# Mutating a nanobody against a Lysinibacillus DUF1659 protein

The target is a DUF1659 domain-containing protein from Lysinibacillus.

Target sequence: MANENFLHATLRLKYVEGYNEQNEPTFTTKSYRNIAKTHSVEDLVAVAQGMASLSSQALAGIEKQETSELT

Starting nanobody, numbered sequentially along the chain: QVQLVESGGGLVQAGGSLRLSCAASERTSNFLAFGWFRQAPGKEREFVAAIEGGLGMTDYADSVKGRFTISRDNNKNTISLQMNSLKPEDTAVYYCAARHKGVITYSSEDDVHWGQGTQVTVSS

This is the structural model for those sequences.
């Protein structure tokens, strides 16, 4: 019987850094590690919006990256 | 009107510590996030630390990680910056900043609110 065991999660805030010669946006990422499994999506979005509210760069996306062990 | 008042700046020798405080005119729960910024003579204002209003997650500039700690005290409506292992390079005017939650559909306060600043001077 296989099991999935949560290890850790990272919240990633993707900001617009600038534009390339083809006028396409370029991005930079700010990562916040040690996200608990119990944090709701709503709480994590609020965190991202709070952190982004002090940045001069435009927030382009919010991602949650989870890592689990399979045994 | 949102008002932020910094205190705790001063002169300290390298290796020393200071604790900055920022008193907010409203409950800290009314804000999306708080931050500390600093500006040295002839340089642009730079990010130092932030704490967001929901889970209390924090962020730091690489130059201060492990030495500075931002915290909030909701009972006293204050945000603090504990600065340890200070270096001459930390010399700057330190500003408290906050983003008010605001009701976007009725009024929007997109601008960050700033304090007047407190001088920190680290002598070698």

All structures and binding effects described here are computed predictions, not measurements.

## 1. E52F/D110S

E52F/D110S is predicted to reduce affinity. In the parent (the best design so far), Glu52 of CDR2 lies against the target's Val47, Gly50 and Met51, while Asp110 of CDR3 makes no lasting contact. The variant has no reliable binding pose. A rigid ring may fit poorly against this helix, but the two mutations cannot be judged separately.

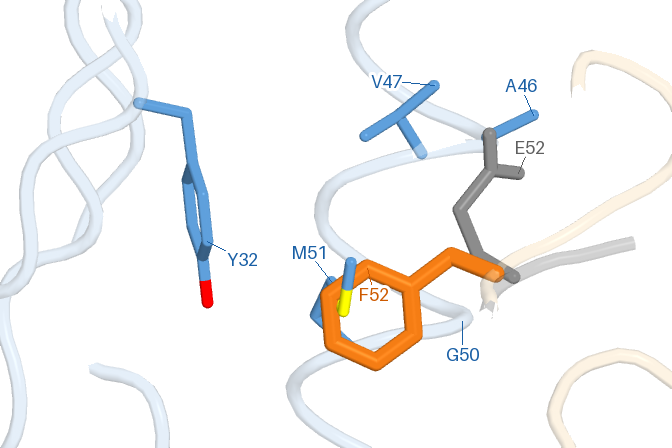
E52F laid onto the parent's pose near target Val47, Gly50 and Met51, with the old side chain gray, the new one orange and target residues blue. Dashes in these pictures mark polar contacts in a single prediction; only those that persist from model to model count as bonds in the text.

## 2. M57I/R99L

With M57I/R99L in place, the binder is predicted to underperform the parent. Its Met57, in CDR2, rests on the target's Tyr32, Ile35 and Val47, and its Arg99, in CDR3, touches target Ser53 and hydrogen-bonds to that residue's backbone. The variant cannot be placed with confidence. Isoleucine branches close to the backbone and leucine has no polar tip, so either could be responsible.

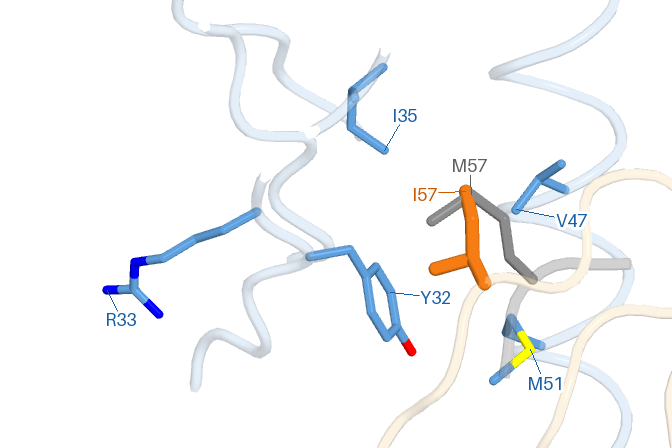
M57I near target Tyr32, Ile35 and Val47.

## 3. M57L/R99K

The predicted outcome of M57L/R99K is no real change in binding. The binder's Leu57 covers the same target patch as methionine, while Lys99 still touches target Ser53 without the hydrogen bond. That bond therefore looks dispensable, at least in this pairing.

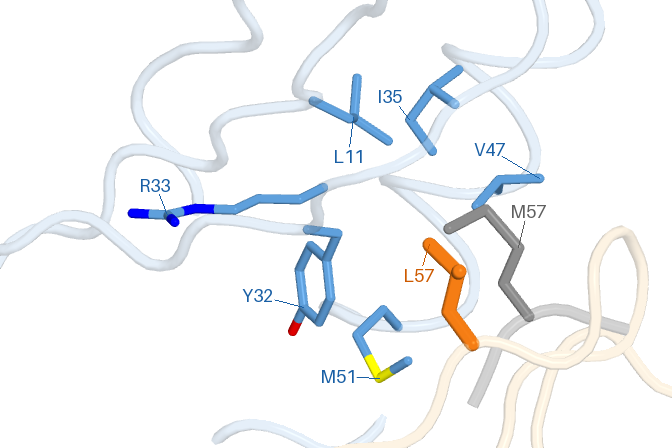
M57L near target Tyr32, Ile35 and Val47.

## 4. A50Y/E52M

A50Y/E52M moves predicted binding downward. The parent's Ala50, in CDR2, only grazes target Met51 and Leu54, and its Glu52 meets the same helix. No dependable pose emerges for the variant. Tyrosine may need more room than alanine leaves, though the methionine could also contribute.

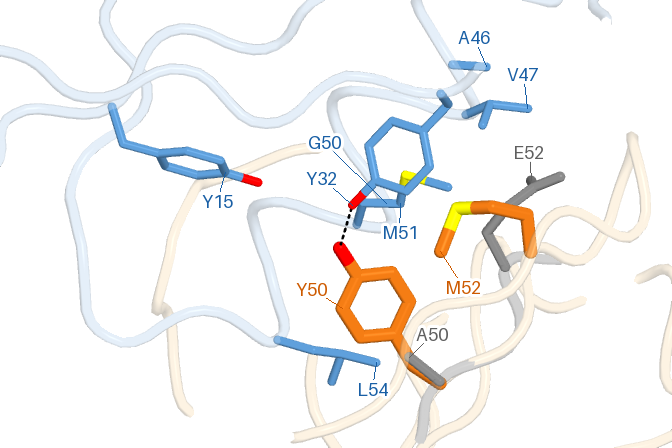
A50Y and E52M near target Val47, Gly50, Met51 and Leu54.

## 5. F34M

F34M is a neutral change in the prediction. Binder position 34, in CDR1, only brushes target Leu54 with either side chain, so the interface probably depends little on the ring.

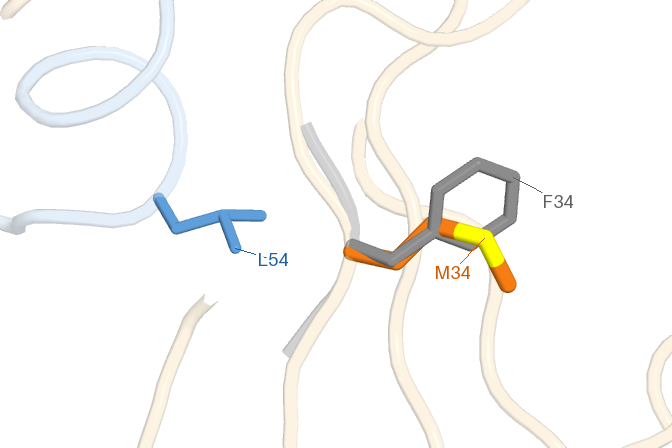
F34M near target Leu54.

## 6. D59G

For the D59G variant, predicted affinity declines. The parent's Asp59, in CDR2, forms a salt bridge with target Lys30, hydrogen-bonds to Tyr32, and sits against Tyr32 and Met51. Glycine has no side chain to do any of this, and the pose becomes uncertain. Since this mutation stands alone, it suggests that the aspartate anchors the binder.

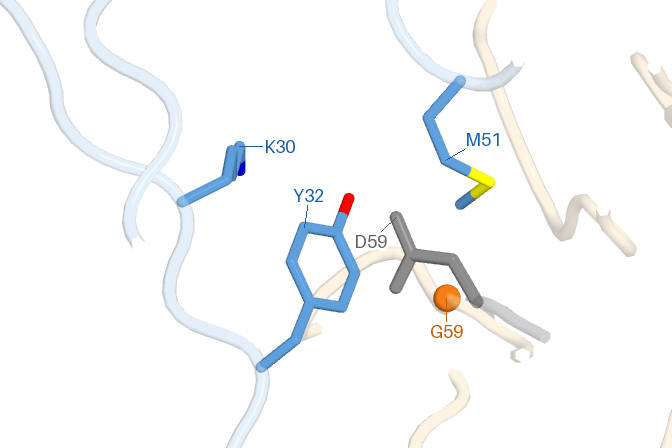
D59G near target Lys30, Tyr32 and Met51.

## 7. A33G/E52F

A33G/E52F is classed as affinity-reducing in the prediction. The binder's Ala33, in CDR1, nestles against target Gly50 and Leu54. Glycine removes its methyl group while phenylalanine adds bulk at position 52, and no convincing pose remains. Both variants containing Phe52 fare poorly, but neither isolates it.

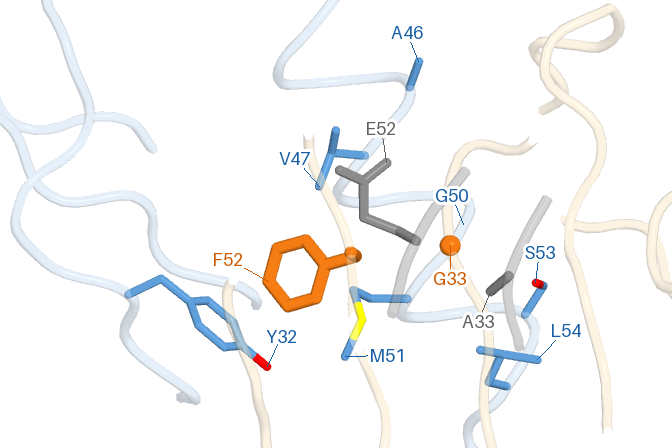
A33G and E52F near target Val47, Gly50, Met51 and Leu54.

## 8. A33F

Carrying A33F, the binder is expected to bind less well than the parent. Alanine's contacts with target Gly50 and Leu54 give way to an unresolved pose. A glycine on a helix lets a partner approach closely, and that close fit probably leaves no space for a ring.

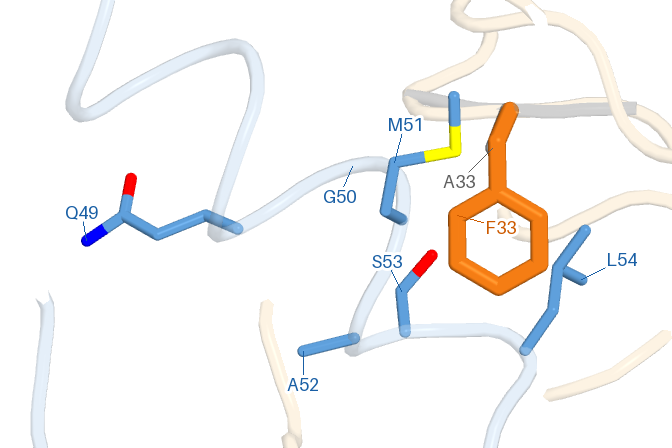
A33F laid onto the parent's pose near target Gly50 and Leu54.

## 9. D59F/R99S

The computed outcome of D59F/R99S is a loss of binding. Phenylalanine cannot reproduce the binder's polar bonds to target Lys30 and Tyr32, and serine may be too short to reach target Ser53. The variant finds no trustworthy pose, and the share owed to each mutation is unknown.

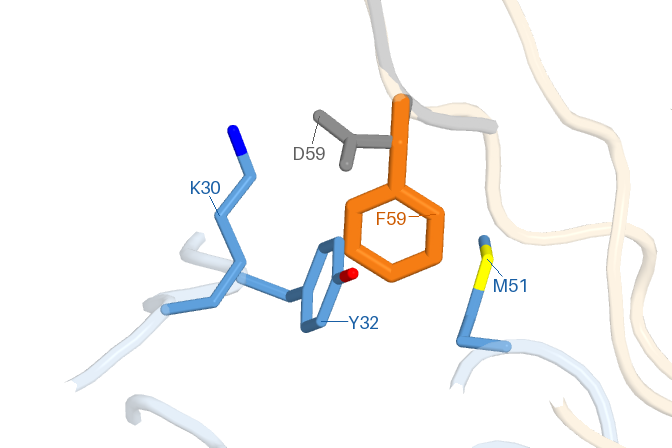
D59F laid onto the parent's pose near target Lys30, Tyr32 and Met51.

## 10. F34V

F34V shifts predicted binding in neither direction. Valine, like phenylalanine and methionine, makes only glancing contact with target Leu54. Binder position 34 seems to accept hydrophobic side chains of quite different sizes.

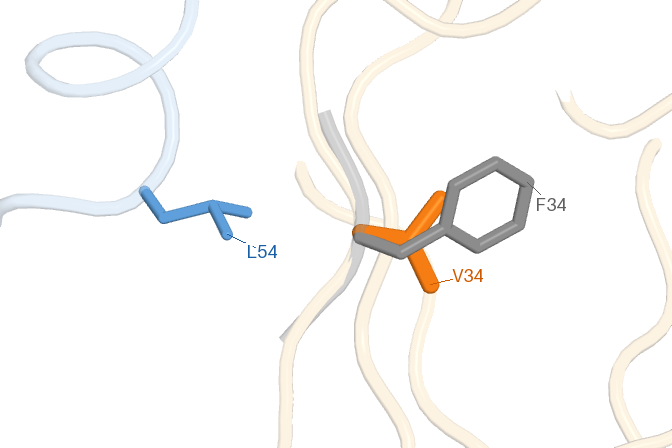
F34V near target Leu54.

## 11. D59F

D59F alone is a predicted setback. Again the pose is unreliable, so this mutation would suffice to explain variant 9. Both removing the side chain and substituting a ring are unfavorable, which suggests that target Lys30 and Tyr32 need the carboxylate of binder Asp59.

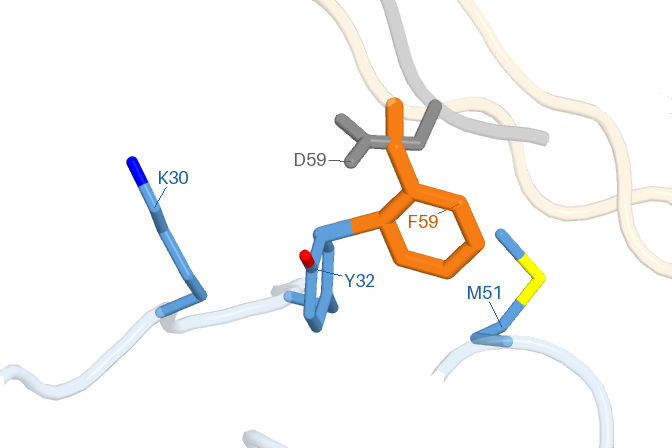
D59F near target Lys30, Tyr32 and Met51.

## 12. E52T/G54K

For E52T/G54K, predicted affinity improves. The binder's Thr52 retains contact with target Val47 and Met51, though not Gly50. Its Gly54, in CDR2, had no stable partner, whereas Lys54 reaches across target Ala46 and forms a salt bridge with Asp43. Elsewhere, binder Val112 loses touch with target Leu54.

The new charge pair could explain the gain, as could removing a glutamate from a nonpolar surface, and neither is tested alone. This variant becomes the parent.

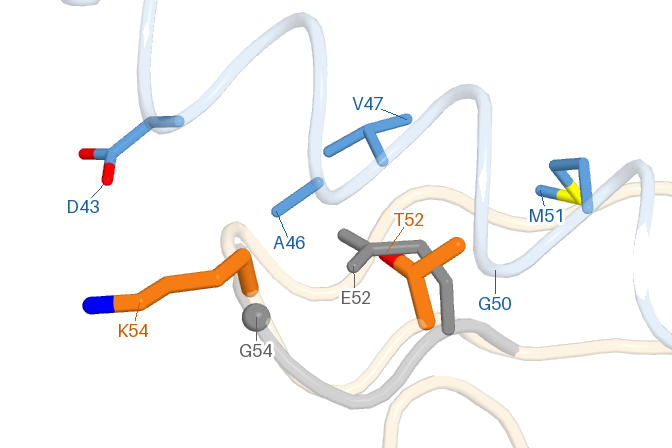
E52T and G54K near target Asp43, Ala46, Val47 and Met51.

## 13. E109R

With E109R in place, the binder is predicted to outbind the parent. Neither glutamate nor arginine at this CDR3 position holds a consistent target contact, although the binder's framework residue Phe37 now meets target Leu54. The charge reversal may act indirectly, but the contacts do not establish how. E109R is carried forward.

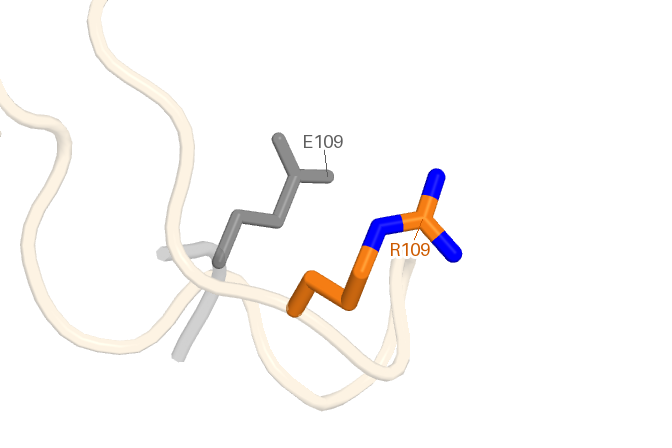
E109R, with the old binder laid onto the new pose and no target residue close enough to draw.

## 14. V112L

The predicted outcome of V112L is a gain in binding. In the current parent, Val112 of CDR3 is back in contact with target Leu54, and leucine keeps that contact. Binder Arg109 also gains a hydrogen bond to the backbone of that target residue. The longer hydrophobic side chain may fit more snugly and help settle the loop. V112L joins the parent.

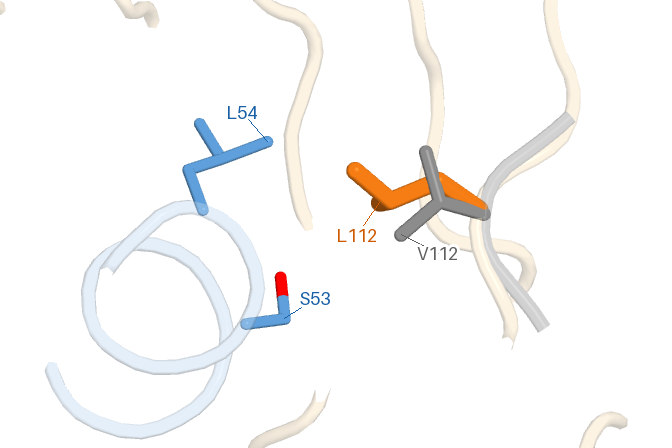
V112L near target Ser53 and Leu54.

## 15. Y106A

Y106A leaves predicted binding essentially level. The binder's Tyr106, in CDR3, has no persistent target contact, and alanine only skims target Ala52. Binder Arg109 loses its contact with target Ser55 at no evident cost. The ring appears unnecessary here, but the parent stays unchanged.

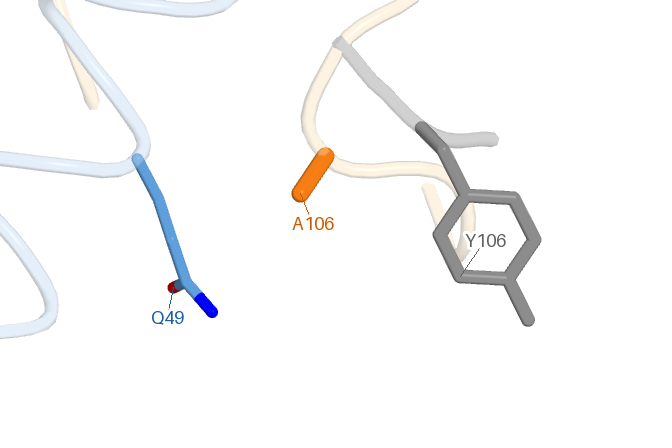
Y106A near target Gln49.

## 16. T58F

T58F is a setback in the prediction. Either side chain at this CDR2 position only lightly touches target Tyr32 and Met51. Elsewhere, binder Leu32 gains contact with target Gly50 and binder Met57 with target Leu11, while binder Lys54 leaves target Ala46. The ring may shift the loop, though these contacts do not clearly explain the decline. The mutation is dropped.

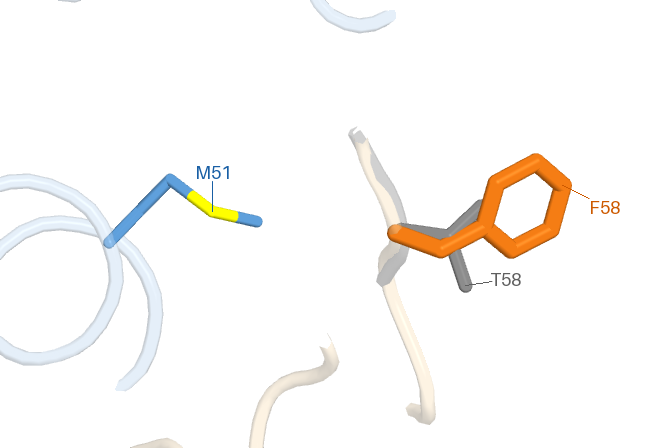
T58F near target Met51.

## What this target wants from a binder

The best design is variant 14, carrying E52T/G54K/E109R/V112L. It is predicted to bind far better than the starting nanobody, with moderate confidence in the modelled interface.

Final sequence: QVQLVESGGGLVQAGGSLRLSCAASERTSNFLAFGWFRQAPGKEREFVAAITGKLGMTDYADSVKGRFTISRDNNKNTISLQMNSLKPEDTAVYYCAARHKGVITYSSRDDLHWGQGTQVTVSS

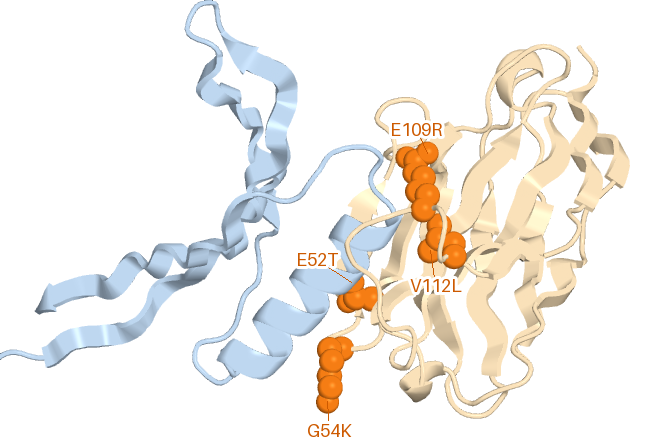
The final complex, with the target pale blue, the binder pale orange and the mutated side chains as orange spheres.

The predictions favor a close, largely nonpolar fit along the target helix, flanked by complementary charges. On the binder, Ala33 provides a small side chain against target Gly50 and Leu54, and Thr52 a compact one against Val47 and Met51. Binder Leu55 covers target His39, Asp43 and Val47, while Met57 meets Tyr32, Ile35 and Val47, where leucine also appears acceptable. Target Leu54 is further enclosed by binder Phe37 and Leu112, with leucine preferred over valine at 112.

Among the binder's charged residues, the predictions favor keeping Asp59 opposite target Lys30 and Tyr32. Lys54 complements target Asp43, though its benefit is seen only together with Thr52. Arginine is preferred over glutamate at 109, and in the final model it hydrogen-bonds to the backbone of target Leu54 and lies against Ser55 and Ser56. A long basic side chain at binder position 99 maintains contact with target Ser53.

The predictions argue against replacing binder Asp59 and against phenylalanine at 33 or 58. Aromatic residues at 50 and 52 are also suspect, although they appear only alongside other mutations. Binder positions 34 and 106 tolerate the substitutions tried but show no predicted gain from them.